User: How can a small helical binder grip a surface that mixes greasy side chains, charges and exposed loop backbone? The target is pyridoxamine 5'-phosphate oxidase from Chitinophagaceae.

Target: MEQELEEEQIEHILHQNVLGHLGCHAEGITYVIPICYAYDGTFIYGRTYEGLKIKMIRKNPDVCFQVESIKNMIQWESVIGWGKFEELTDDGQREAAIRTLKERITAIVKSDELRGSPYWPFSAPGSKGILFRIRLNKKTGRSSL

Starting minibinder: HDDDDDEDLEVAIRLLGRLSSEDRAARIARALQAASRASGVDFWELLWAAYDYIARGDEEAFEFLEQYLSPEYLDALREMHRENQ

Co-folded model of the target and the binder:
Amino acid sequence: MEQELEEEQIEHILHQNVLGHLGCHAEGITYVIPICYAYDGTFIYGRTYEGLKIKMIRKNPDVCFQVESIKNMIQWESVIGWGKFEELTDDGQREAAIRTLKERITAIVKSDELRGSPYWPFSAPGSKGILFRIRLNKKTGRSSL
Amino acid sequence: HDDDDDEDLEVAIRLLGRLSSEDRAARIARALQAASRASGVDFWELLWAAYDYIARGDEEAFEFLEQYLSPEYLDALREMHRENQ
Repeated sequence: MEQELEEEQIEHILHQNVLGHLGCHAEGITYVIPICYAYDGTFIYGRTYEGLKIKMIRKNPDVCFQVESIKNMIQWESVIGWGKFEELTDDGQREAAIRTLKERITAIVKSDELRGSPYWPFSAPGSKGILFRIRLNKKTGRSSL
Repeated sequence: HDDDDDEDLEVAIRLLGRLSSEDRAARIARALQAASRASGVDFWELLWAAYDYIARGDEEAFEFLEQYLSPEYLDALREMHRENQ
């Protein structure tokens, strides 16, 4: 049985995860990539790289963000949020993004949730990557069981 | 803040230690910390670049690190990357 999530459940899922997906669209092409993120209650913060998605986003900054928690085929939760992708170039905004990301990653490392996995942020080729934030203007969530 | 610096170093050692021995991870993590203090570049940006290179062979990440690390650490990074092929 699928149900709509309450706001408190949506916030919990956003805070408890580190891996989501970012959707963008420009010129008739839709692109979806995984991203490592942190959520501070207002912004999704992430780090990504130059490439097709950034070229598309610079043309159309309206993005969709999705995160999920899946136990099995019948026990799962999914959150979708919409907002504008904002590339961070201001030193203060970049510092806030780095702080939020490192706090979340530090918590995950200390909890040993990455045990046995080579997994770490998918994004950020090269020297700097692109730090970004997304204010989620609208959020919806669904769950099964 | 000193507590934050110690915590960052511990996290870096654990993360890089997933890709190499703890001893080598600790050497690289400390080198990144020293480079951060000398250059003013954020420690996490250096750490992300090191991880990206070791795990995925990201050459732009390596070029970034060349600006801040001495040859011995750059050689260590190459060795760590080869071990993860």

Expert: It has to cover nonpolar patches while giving partners to the polar groups it takes out of water. All structures and mutation effects here are computed predictions, not measurements. Residues belong to the binder unless identified as the target's.

User: What does Val11→Ser + Asp42→Ile do?

Expert: Predicted affinity decreases. Val11, in helix 1, rests against target Thr106 and Val109, while loop residue Asp42 has no steady partner. The mutant cannot be placed reliably. Serine may be too small and polar for that patch, but the two effects cannot be separated.

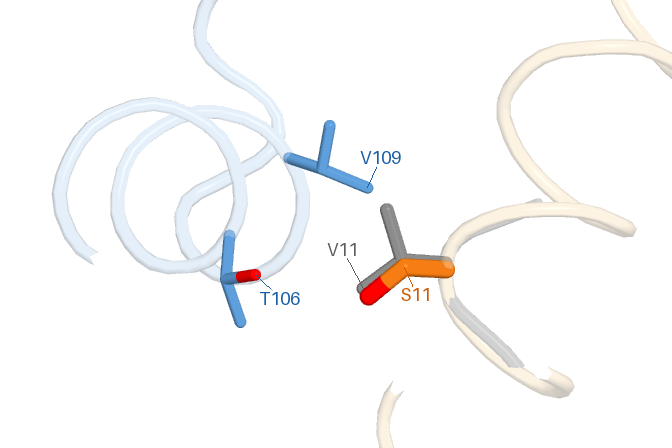
Val11→Ser overlaid on the earlier pose by target Thr106 and Val109, with the old side chain gray, the new orange and target residues blue. These views use one predicted model apiece and draw its polar contacts as dashes; the description keeps to bonds found in a majority of the models.

User: And Val11→Gln + Arg18→Phe?

Expert: This design ranks lower, with no dependable binding geometry. Arg18, also in helix 1, touches target Leu114 and hydrogen-bonds to the target's Ser117 backbone. Phenylalanine's side chain cannot make that bond, and glutamine makes position 11 polar. Either could matter.

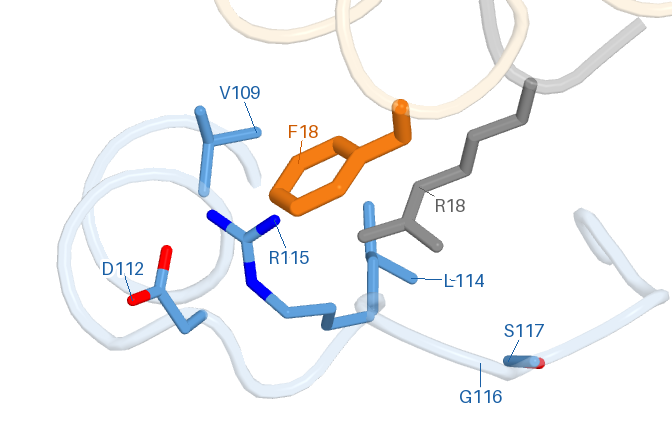
Arg18→Phe near target Leu114 and Ser117.

User: What about Glu60→Arg + Ala61→Leu in helix 4?

Expert: Predicted binding is about the same. Both original residues only graze the target, as does the arginine. Leucine settles against target Gly126 and Ser127, and contacts elsewhere come and go without net benefit. The starting sequence remains the working design.

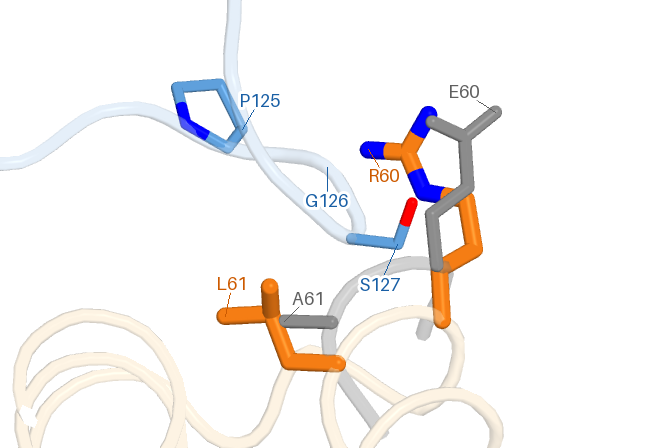
Glu60→Arg + Ala61→Leu beside target Pro125, Gly126 and Ser127.

User: How does Asp8→Leu + Glu45→Val fare?

Expert: It brings a predicted loss. Asp8 in helix 1 forms a salt bridge with target Lys102, whereas Glu45 in helix 3 only brushes target Ile98 and Ser127. The mutant's placement is uncertain, but losing the charge pair is a plausible cause.

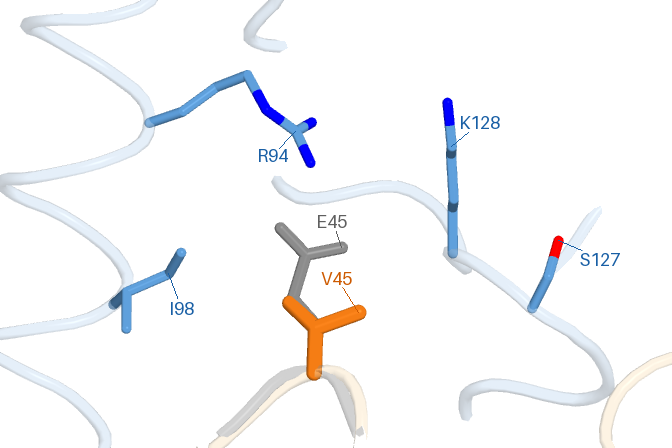
Glu45→Val overlaid on the earlier pose, near target Arg94, Ile98 and Ser127.

User: Ser20→Ala + Trp48→Phe?

Expert: The ranking is essentially unchanged, and neither is kept. Loop position 20 has no stable contact either way. In helix 3, phenylalanine lies against target Arg47 as tryptophan does and also meets target Ile105, suggesting that a smaller aromatic ring can serve here.

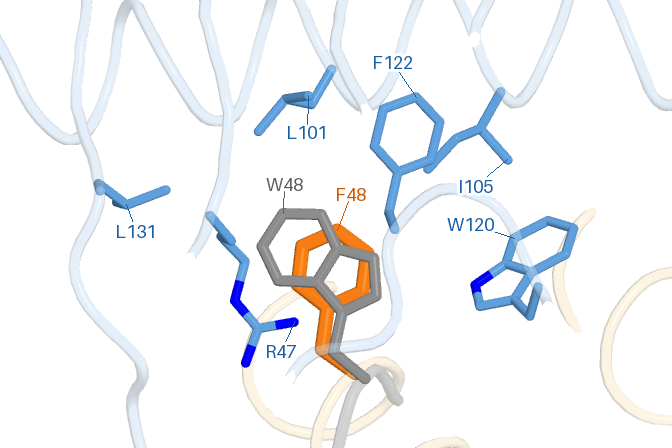
Trp48→Phe among target Arg47, Leu101, Ile105 and Phe122.

User: What happens with Leu15→Gln alone?

Expert: Predicted binding is weaker. Leu15 extends from helix 1 into a hydrophobic cluster of target Ile105, Val109 and Trp120. Glutamine yields no convincing complex, probably because its amide is costly to bury among those side chains.

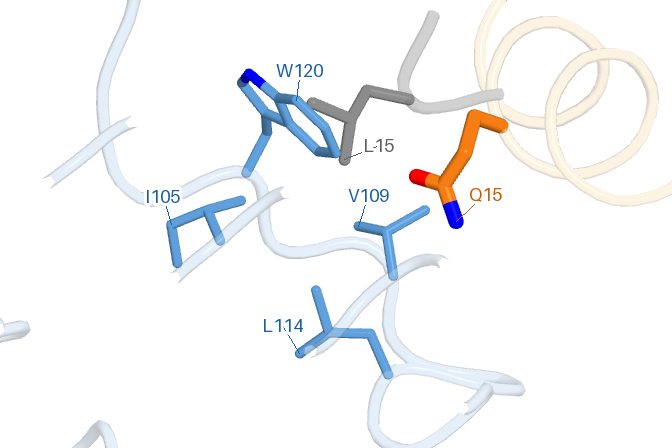
Leu15→Gln facing target Ile105, Val109 and Trp120.

User: And Glu7→Leu + Glu45→Trp?

Expert: Predicted affinity decreases. Glu7 in helix 1 lies against target Thr106 and forms a salt bridge with target Lys110. Leucine removes that charge and tryptophan adds bulk at 45, but without a reliable structure the cause stays open.

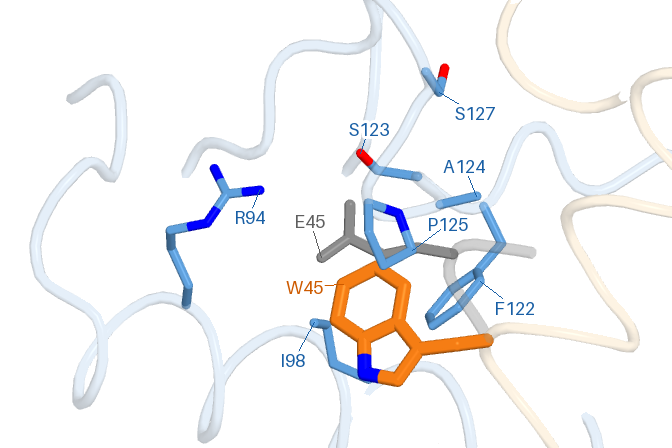
Glu45→Trp near target Arg94, Ile98 and Ser127.

User: What does Arg18→Tyr + Arg56→Val give?

Expert: A predicted gain, making this the working design. Tyr18 keeps the contact with target Leu114 but gives up arginine's backbone hydrogen bond. Position 56, in helix 3, only skims the target before and after. Elsewhere, Glu45 and Trp48 meet target Ile98, and Glu60 bonds to the backbone of target Ser127 as Phe64 leaves it. Neither mutation can be credited alone.

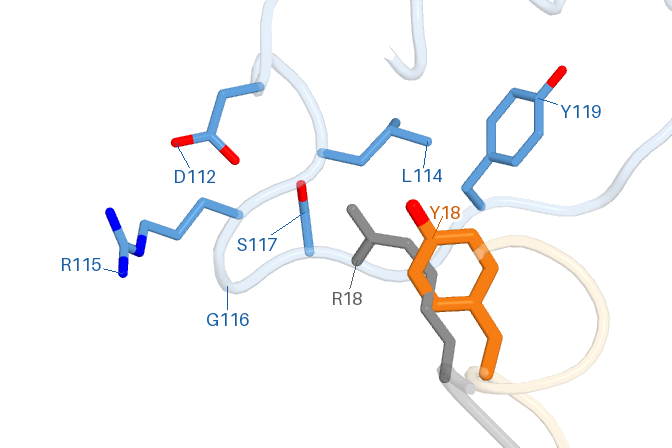
Arg18→Tyr beside target Leu114, Gly116 and Ser117.

User: On that background, what about Asp8→Leu alone?

Expert: Predicted affinity decreases sharply, and the binder has no well-defined position. Leucine cannot replace the salt bridge to target Lys102. Because this mutation stands alone, it suggests that the charge pair is an important anchor.

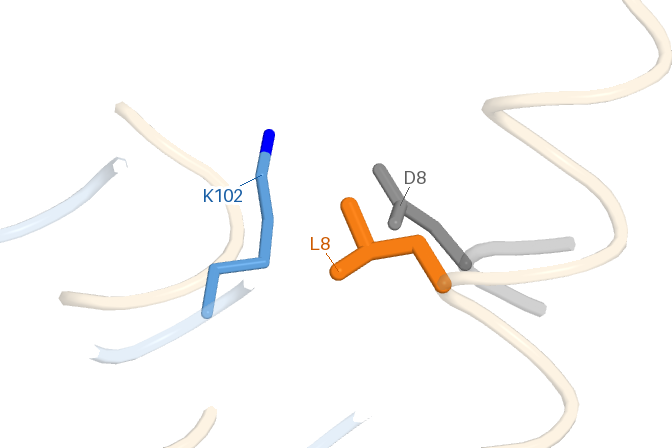
Asp8→Leu opposite target Lys102.

User: Val11→Gln + Leu19→Val?

Expert: This ranks far lower, with no trustworthy pose. In the working design Val11 touches target Thr106, while Leu19, further along helix 1, has no steady contact. Every polar replacement at 11 so far accompanies a loss, though always alongside another mutation.

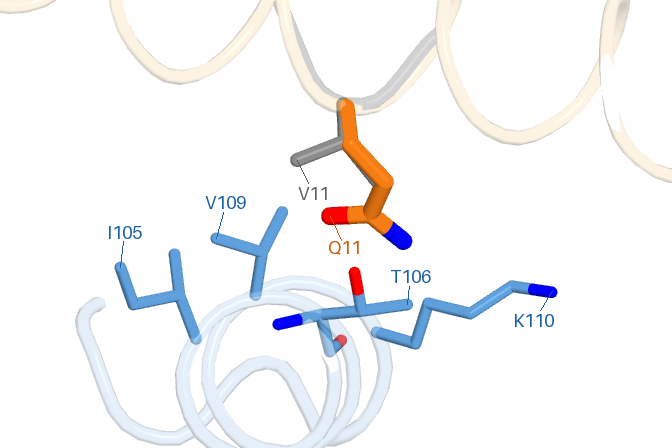
Val11→Gln overlaid on the earlier pose, near target Thr106 and Val109.

User: How about Glu7→Arg + Arg14→Val?

Expert: Predicted binding is much weaker, and the arrangement is uncertain. Arginine at 7 would put a positive charge beside target Lys110, replacing attraction with likely repulsion. Arg14 in helix 1 lies against target Val109 and hydrogen-bonds to its backbone, a bond valine's side chain cannot supply.

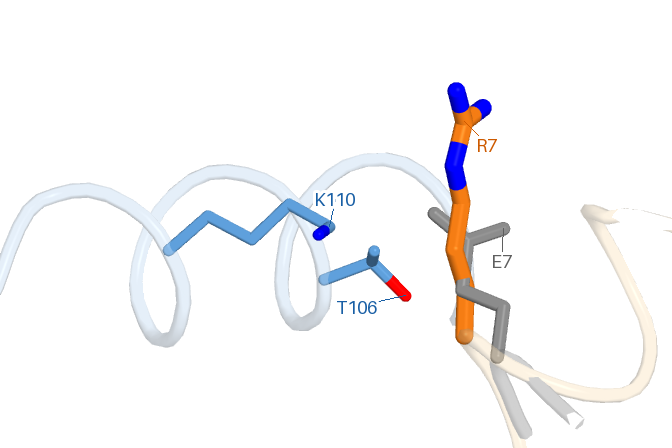
Glu7→Arg near target Thr106 and Lys110.

User: And Leu16→Met + Val56→Tyr?

Expert: Predicted affinity increases greatly, and this becomes the working design. Leu16 in helix 1 has no steady contact, but flexible methionine reaches target Trp120. Tyrosine lies against target Pro125, which valine only grazes; aromatic faces often pair well with proline rings. The Leu15 backbone also gains a hydrogen bond to target Trp120, and Tyr18 adds contacts with target Gly116 and Ser117, although Asp52 loses its bond to target Ser123.

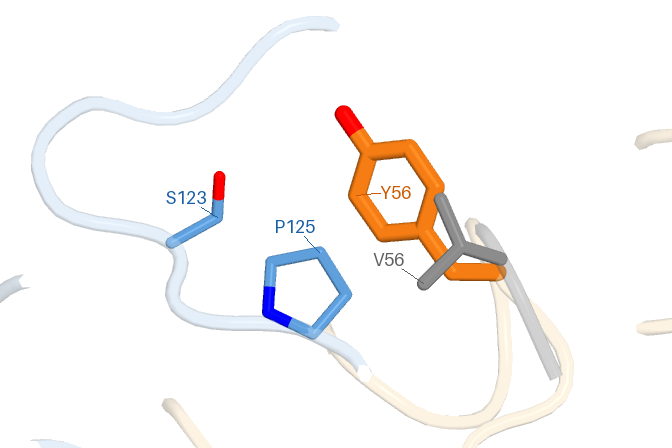
Val56→Tyr beside target Ser123 and Pro125.

User: What follows from Tyr18→Asn + Trp44→Asn?

Expert: A large predicted loss. Tyr18 covers target Leu114, Gly116 and Ser117, while Trp44 in helix 3 spans Ile98, Lys102 and Ile105 on the target's helix. No credible complex emerges, perhaps because small amides cannot replace those broad rings.

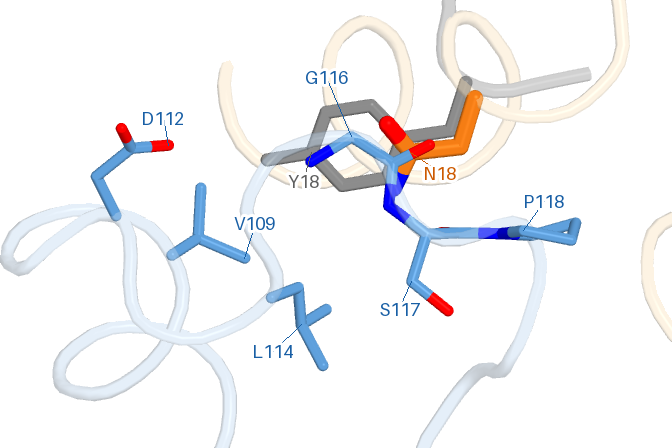
Tyr18→Asn overlaid on the earlier pose, by target Leu114, Gly116 and Ser117.

User: Leu47→Lys + Tyr56→Glu?

Expert: The design ranks far lower and cannot be positioned with confidence. Leu47 in helix 3 contacts target Trp120, and Tyr56 contacts target Pro125. Both mutations would bring charges to largely nonpolar rings, which probably offer little compensation for lost water.

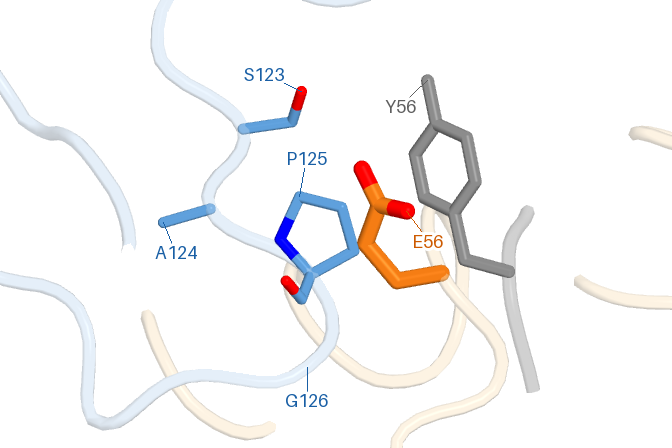
Tyr56→Glu overlaid on the earlier pose, near target Ala124 and Pro125.

User: What about Glu7→Leu + Asp42→Val?

Expert: Predicted affinity decreases steeply. Leu7 still touches target Thr106 but loses the salt bridge to target Lys110. Valine meets target Ile98, as Asp42 does in the working design. Further away, Met16's contact and Leu15's hydrogen bond with target Trp120 disappear. The missing charge pair is a reasonable suspect, though it is not isolated.

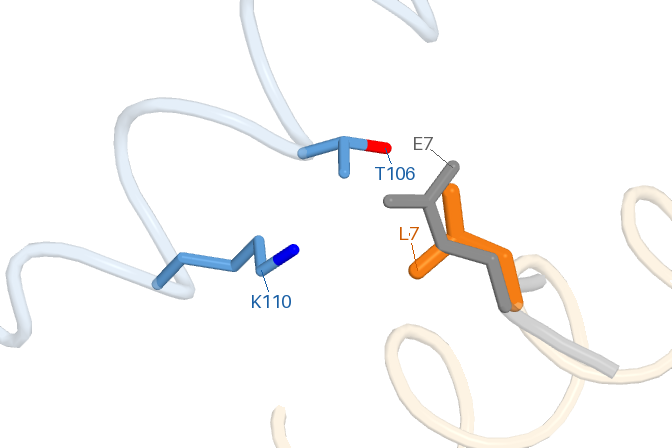
Glu7→Leu beside target Thr106 and Lys110.

User: How does Tyr51→Val compare?

Expert: Predicted binding is far weaker. From helix 3, Tyr51 nestles against target Pro118, Tyr119, Trp120 and Ser123, hydrogen-bonding to the target backbone at Pro118 and Trp120. Valine retains only the packing against target Trp120, and helix 1 loses contacts too. This loop seems to need tyrosine's reach and hydrogen bonding.

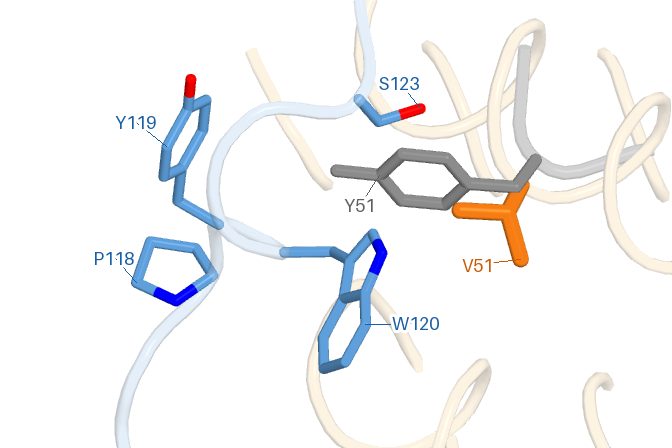
Tyr51→Val among target Pro118, Tyr119, Trp120 and Ser123.

User: And Asp42→Asn?

Expert: It ranks higher and is carried into the working design. Asparagine keeps the contact with target Ile98 and adds a hydrogen bond to target Glu95. The likely benefit is that a similarly sized neutral amide can donate to a carboxylate that aspartate would repel.

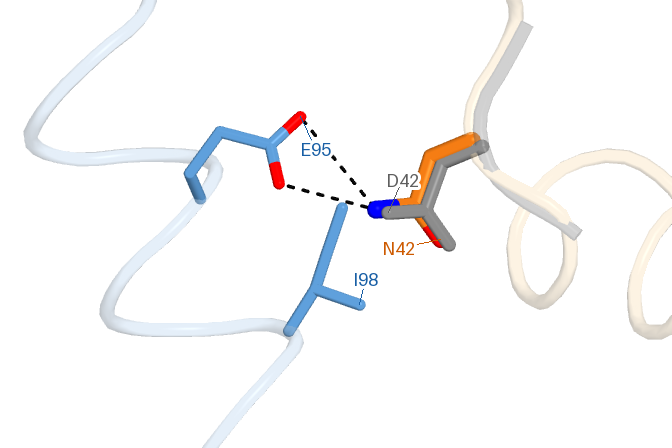
Asp42→Asn near target Glu95 and Ile98.

User: What does Tyr56→Val do here?

Expert: It causes a large predicted loss, so tyrosine stays. The contact with target Pro125 vanishes, and target Trp120 loses both its hydrogen bond to Leu15 and its contact with Leu19. This isolates tyrosine's contribution and suggests that its ring steadies the wider loop interface. Met16's separate contribution remains unknown.

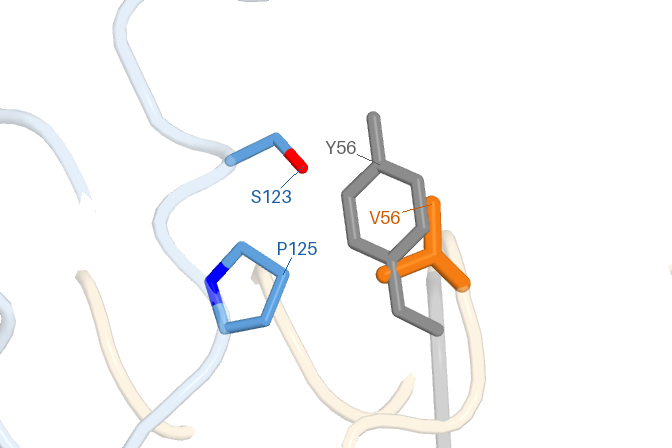
Tyr56→Val beside target Ser123 and Pro125.

User: Which design is best overall?

Expert: The one carrying Leu16→Met + Arg18→Tyr + Asp42→Asn + Arg56→Tyr. It ranks far higher than the start, and its interface is confidently predicted.

Final sequence: HDDDDDEDLEVAIRLMGYLSSEDRAARIARALQAASRASGVNFWELLWAAYDYIAYGDEEAFEFLEQYLSPEYLDALREMHRENQ

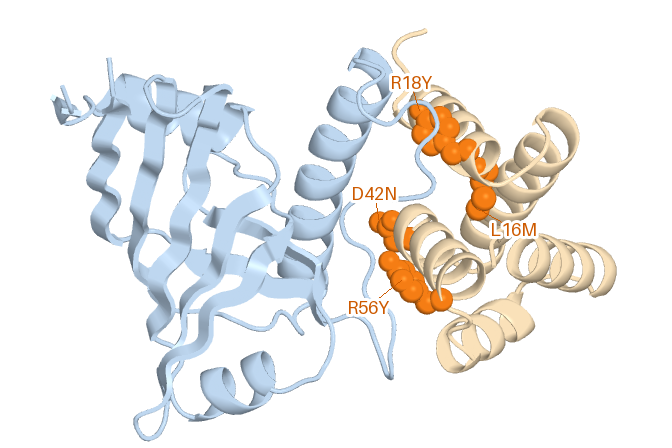
The final complex, with the target pale blue, the binder pale orange and side chains that differ from the start as orange spheres.

User: So what does this target want from a binder?

Expert: The predictions favor nonpolar and aromatic side chains on helices 1 and 3. Leu15, Met16, Leu19 and Leu47 gather around target Trp120, while Val11, Trp44 and Trp48 cover the target's helical face. Along the target loop, Tyr51 bonds to backbone, Tyr56 covers target Pro125, and Tyr18 meets target Leu114.

Around these, they favor matched polar partners: acidic Glu7 and Asp8 for target Lys110 and Lys102, Asp52 for target Arg47, Arg14 for the target's Val109 backbone, and a neutral donor at 42 for target Glu95.

Single mutations give the clearest support for Asp8, Leu15, Asn42, Tyr51 and Tyr56; the rest depends on paired mutations or modelled contacts. The predictions argue against removing the acids that face the target's lysines, putting polar groups into the hydrophobic patches, or trading the tyrosines at 51 and 56 for a small side chain such as valine.